# Reading the interface of a minibinder with a Bacillus MerR-type protein

The starting design was an 88-residue helical minibinder, modelled against an HTH merR-type domain-containing protein from Bacillus. It sat with helices 1 and 3 against a largely helical face of the target, while the loop leading into helix 3 reached a neighbouring hydrophobic patch. Every structure and outcome here is a computed view of the interface, not a laboratory measurement.

Target sequence: MTTGDVKKVTGLTERTIRYYSELNLITPKRNNIGQIHLSRKDLLDLIKILNLKIVGKNFKFIGSLNLNELSIKDTSLQLDEMYNDLECVLISLNHLENSNDEDSILNALKLAHVVNDKYMMKRGYL

Starting binder: MESPAEFHRRFFRHKRRLAEAVALGDRLPLEEKRRIYREGRALLRELRRRLAGVEARNPVFPDLGPEARLFQVILDQLEGVIRRQERQ

Along binder helix 1, F12 lay against target D80, E81 and N84, while K15 and R16 formed salt bridges with target D85 and E87, respectively. Further on, A19 met target C88 and I91, and A23 met target H95. In the binder loop, V60 rested on target L52 and L70. Helix 3 placed E67 beside target E81, paired R69 with target D117, and laid its own L70 across target D85, V114 and V115.

Each variant was built from the best design so far, called the reference, and compared with it.

## Helices 1 and 3 at the centre of the site

The R16→F variant, built from the starting design, was predicted to be the weaker binder. The arginine had paired with target E87 and leaned on target I91. Phenylalanine could offer a nonpolar surface but no charge, so losing the salt bridge was a plausible cause, although the new side chain could not be placed reliably. The starting design remained the reference.

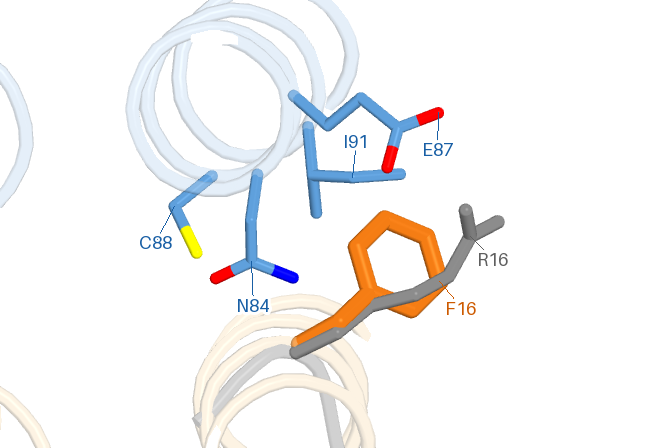
R16→F, with the old side chain in gray, the new one in orange, and target N84, E87, C88 and I91 in blue. Dashes in these pictures mark polar contacts in a single prediction; the discussion ignores those that don't recur across predictions.

For F12→L, predicted affinity rose. Like the phenylalanine, leucine lay against target D80, E81 and N84 and kept the backbone hydrogen bond to N84. Elsewhere, binder H8 gained contact with target L77, and binder V60 lost its backbone hydrogen bond to target Q78. The contacts gave no clear explanation, though a smaller aliphatic group may have fitted this polar surface more easily than a ring. This variant became the reference.

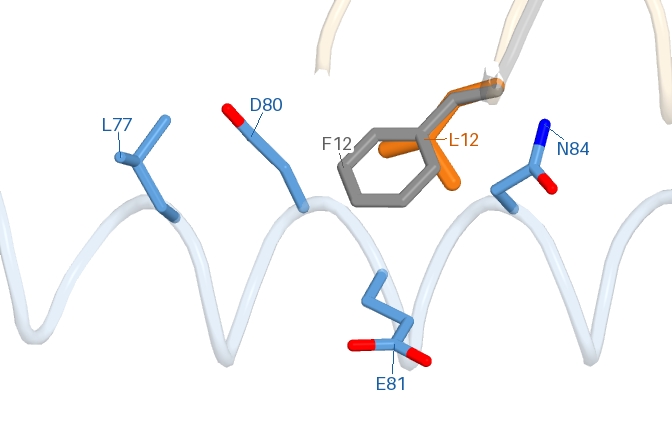
F12→L beside target L77, D80, E81 and N84.

Under F61→R/L70→W, the modelled interaction was strongly disfavoured. Binder F61 had rested on target Q78, and binder L70 had sat among target D85, L111, V114 and V115. Neither replacement had a dependable position. Tryptophan may have overfilled the leucine's space, or arginine may have unsettled the loop, but the pair could not separate those possibilities. Both edits were dropped.

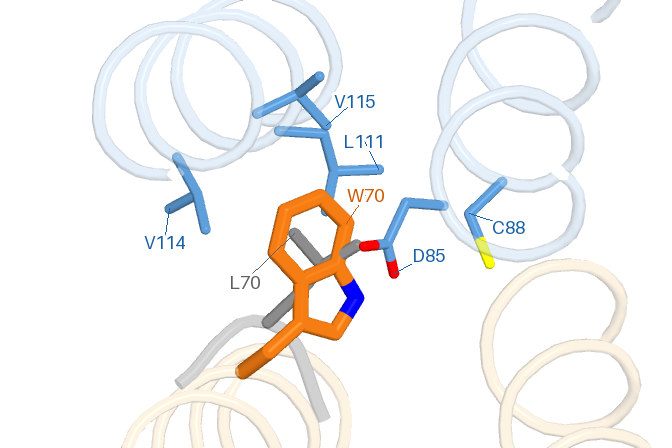
Binder L70→W among target D85, C88, L111, V114 and V115.

The sequence containing K15→W was computed to bind far more loosely. Lysine had supplied a hydrogen bond to target N84 and a salt bridge to target D85, whereas the tryptophan's placement was uncertain. A bulky, neutral ring was probably a poor substitute for a flexible cation on this acidic stretch, and K15 stayed.

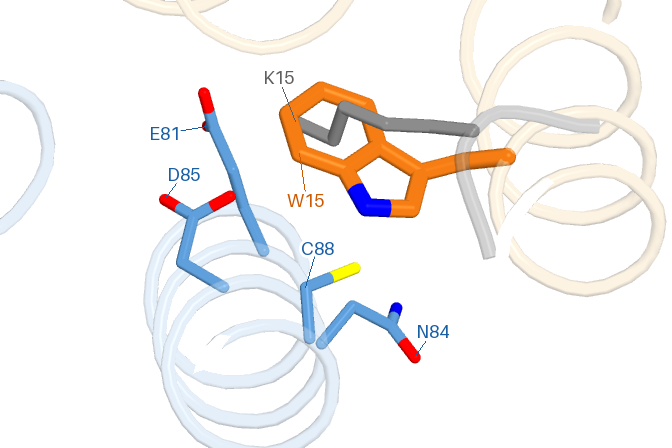
K15→W with target E81, N84, D85 and C88.

## The loop and the start of helix 3

V60→G came out as probably looser than the reference in the prediction. Valine had touched target L70, while glycine made no persistent contact. Removing the side chain took away hydrophobic surface and may also have made the loop more mobile. The valine was retained.

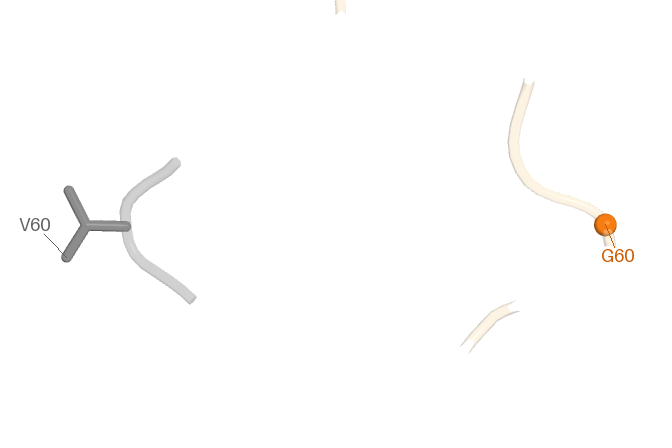
V60→G, with the old binder laid onto the new pose and no target residue near enough to draw.

The L64→P variant was predicted to be neither stronger nor weaker. Neither residue held a lasting contact with the target, and proline is often tolerated at the beginning of a helix. Binder P59 regained target L65 and binder V60 recovered its backbone hydrogen bond to target Q78, while binder H8 left target L77. The reference did not change.

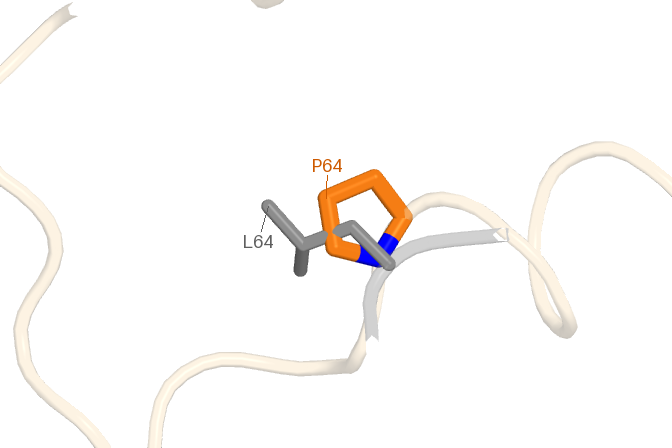
L64→P, with no target residue close enough to be shown.

## The flanks of the helical face

For A23→Y, computed affinity fell sharply. Alanine had sat against target H95 and made a backbone hydrogen bond to it. Tyrosine kept both interactions, reached target I91, S92 and N107, and hydrogen-bonded to the N107 backbone. Those added contacts did not explain the result. Perhaps accommodating a large ring strained an otherwise close approach between the helices. Alanine stayed.

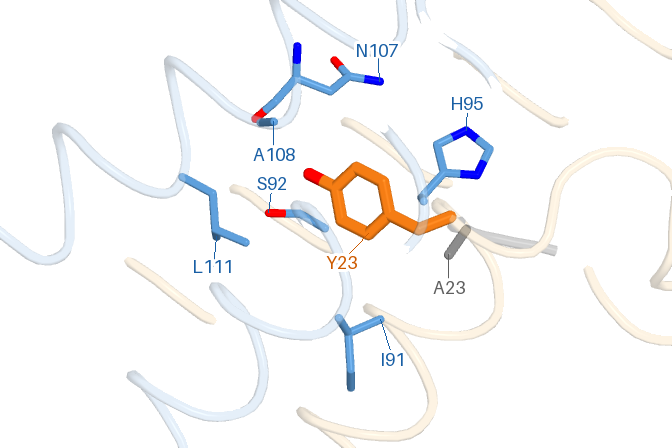
A23→Y among target I91, S92, H95, N107, A108 and L111.

Under L47→Y/R69→H, the modelled interaction was favoured. Position 47, on binder helix 2, had no stable contact with the target before or after. R69 had lain on target V114 and paired with target D117, whereas histidine only grazed V114. Meanwhile, in the binder loop, N58 met target D74 and P59 met target L65 and L70, although binder H8 lost target L77.

The D117 salt bridge was evidently dispensable in this setting. The gain may have come from a change in how the binder sat, but it could not be assigned to either edit alone. Both were carried forward alongside L12.

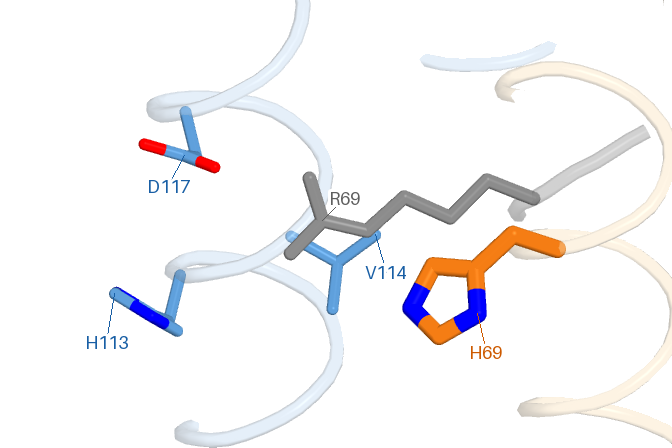
R69→H near target H113, V114 and D117.

## Around the target's acidic stretch

The sequence containing L12→R was predicted to bind much more loosely. Arginine formed a salt bridge with target D80 and kept the interactions with target N84, but gave up the leucine's packing against D80 and E81. Helix 1 gained contacts with target C88 and I91, while binder N58 and P59 parted from target D74 and L70. Taken with the phenylalanine result, this suggested that a compact nonpolar fit mattered more here than complementary charge. Leucine was kept.

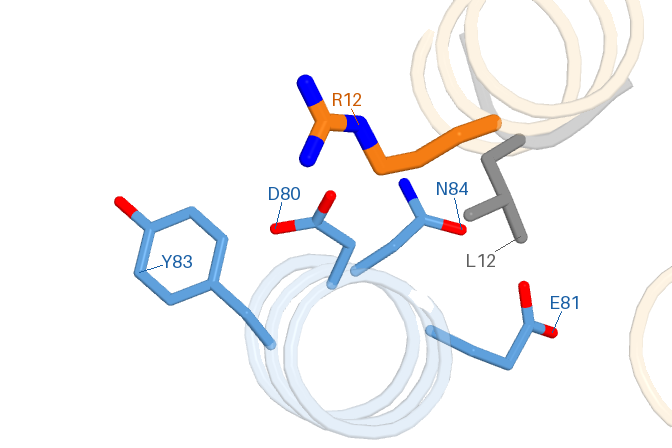
L12→R beside target D80, E81, Y83 and N84.

P62→L was probably indistinguishable from the reference in predicted binding. Proline had lain against target L77, Q78 and E81, and leucine found no regular partner. Binder D63 gained a salt bridge to target K57, while binder N58 and V60 lost some packing. The loop seemed able to trade contacts at little net cost, and the edit was not adopted.

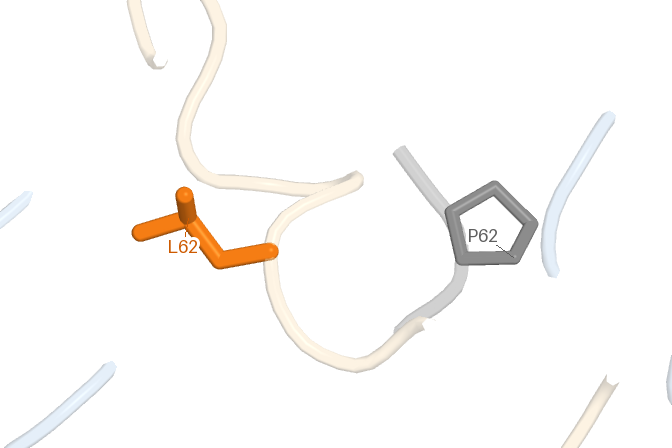
P62→L, with the old binder superposed on the new pose and no target residue within drawing range.

The K15→S/L70→V variant was the weaker binder in the prediction. Serine preserved the hydrogen bond to target N84 but lost the salt bridge to target D85. Valine still touched target D85 and V115 but no longer reached L111 or V114. Binder R16 picked up target N84, and the loop shed some hydrophobic contacts. Either shortened side chain could have accounted for the decline, and neither was kept.

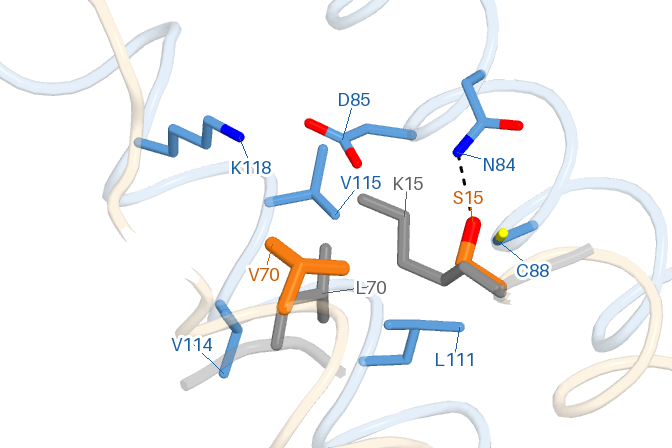
Binder L70→V and K15→S with target N84, D85, C88, L111, V114, V115 and K118.

For G65→E/E67→S, predicted affinity rose. Binder position 65 made no sustained target contact in either form. E67 had held its negative charge close to target E81, and serine replaced that arrangement with a hydrogen bond. E81 also gained a hydrogen bond from binder H8 and a salt bridge from binder K15, though it lost contact with binder P62. In the loop, D63 paired with target K57.

Relief of charge repulsion was the natural reading, with E81 freed to accept better partners, but a contribution from G65→E could not be excluded. Both edits entered the reference.

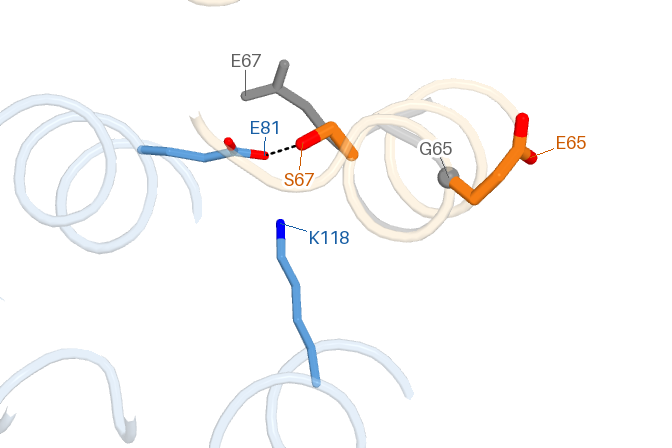
E67→S and G65→E with target E81 and K118.

## Polar contacts and the loop's hydrophobic patch

Under E20→S, the modelled interaction was essentially unaffected. Glutamate and serine each only brushed target I91, and binder A19 lost its contact with that residue without an evident penalty. Position 20 appeared to contribute little, and the reference kept its glutamate.

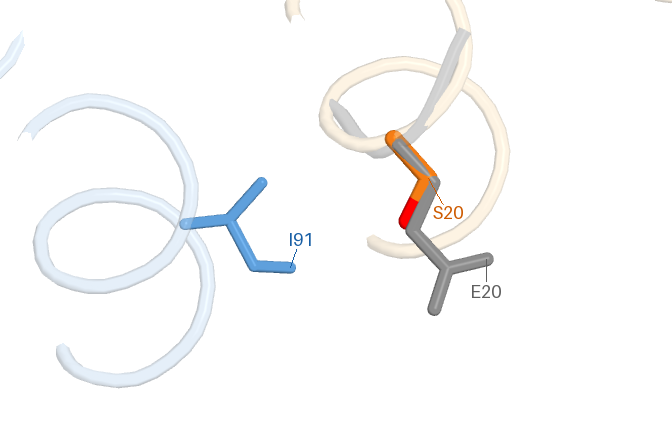
E20→S next to target I91.

The sequence containing D63→N/P66→E was computed to bind about as tightly as the reference. Asparagine lost the salt bridge to target K57, while glutamate exchanged the proline's packing on target K118 for a salt bridge to target K122. The changes may have cancelled, or both may have mattered little, as is common for exposed ion pairs. Neither was carried forward.

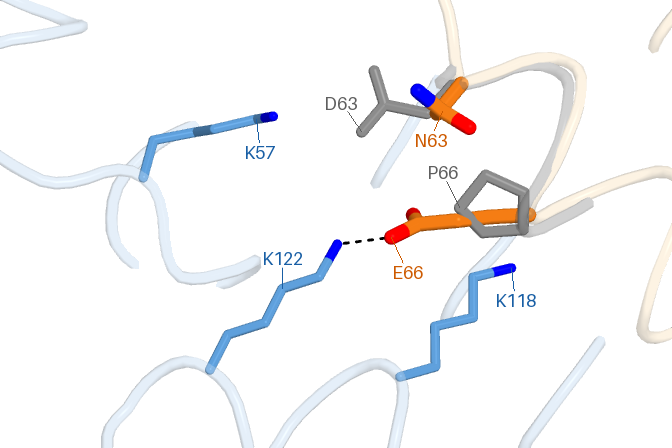
P66→E and D63→N with target K57, K118 and K122.

K15→N/S67→R was predicted to be far looser than the reference. Asparagine kept the hydrogen bond to target N84 but lost the lysine's salt bridges to target E81 and D85 and its contact with C88. Arginine engaged those same acids from helix 3, yet came close to the positive charge of target K118, and binder H8 lost its hydrogen bond to E81. The two effects could not be separated, but supplying the charge from position 67 did not make up for removing it at 15. The reference stood.

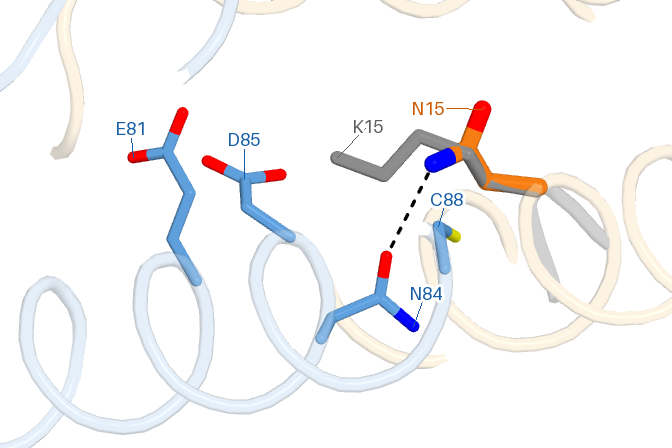
K15→N facing target E81, N84, D85 and C88.

The V60→I/P62→N variant was expected to bind neither more strongly nor more weakly. Valine had touched target L52, F61, L65, L70 and D74, with a backbone hydrogen bond to Q78. Isoleucine lay against target L52, L70 and Q78, while asparagine gave up the proline's contacts with target L77 and Q78. A branched hydrophobic residue at 60 seemed sufficient to hold the patch, and P62 again appeared replaceable. These edits were left out.

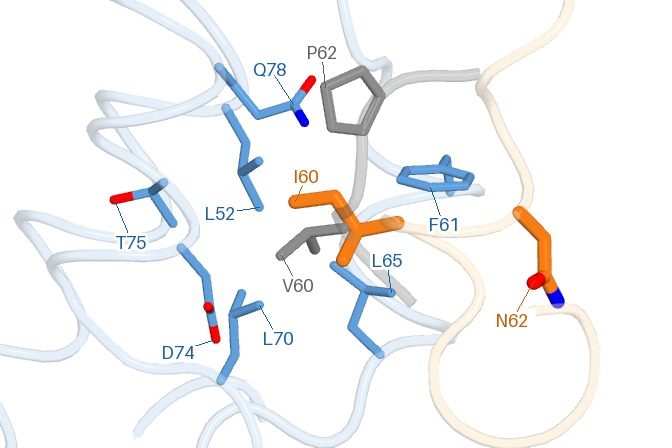
V60→I and P62→N with target L52, F61, L65, L70, D74, T75 and Q78.

## The whole interface

The best design carried F12→L/L47→Y/G65→E/E67→S/R69→H. It was predicted to bind far better than the starting design, and its interface was modelled with confidence.

Final binder: MESPAEFHRRFLRHKRRLAEAVALGDRLPLEEKRRIYREGRALLREYRRRLAGVEARNPVFPDLEPSAHLFQVILDQLEGVIRRQERQ

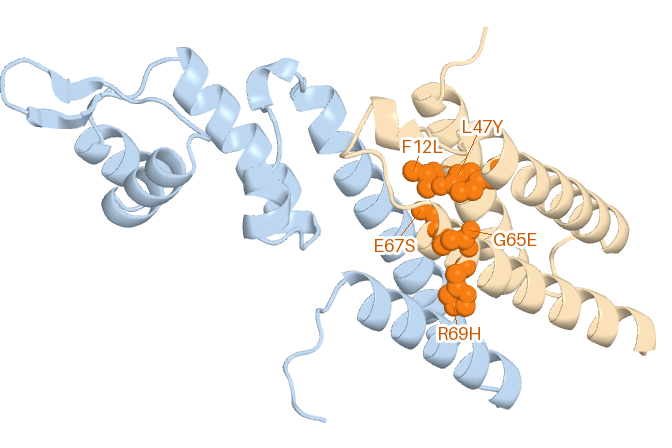
The final complex, with the target in pale blue, the binder in pale orange, and side chains that differ from the start as orange spheres.

On binder helix 1, the predictions favoured lysine at 15, facing target E81 and D85, and arginine at 16, facing target E87. They preferred leucine to phenylalanine or arginine at 12, and alanine to tyrosine at 23, beside target H95. In the loop, they favoured a branched hydrophobic side chain at 60 against target L52 and L70.

On helix 3, where the evidence came from paired edits, they favoured a small, neutral hydrogen-bonding residue at 67 and leucine at 70, reaching target L111, V114 and V115. Binder positions 20, 62, 63, 64 and 66 tolerated the replacements tried, and 69 did not need a salt bridge.

The predictions argued against aromatic residues at binder positions 15, 16 and 23, arginine at 12 and glycine at 60. Less directly, they also argued against either charge at 67 and against a much larger or a shorter side chain at 70. Overall, they favoured a binder that met the target's acids from positions 15 and 16 and fitted the surrounding surfaces with modestly sized nonpolar side chains.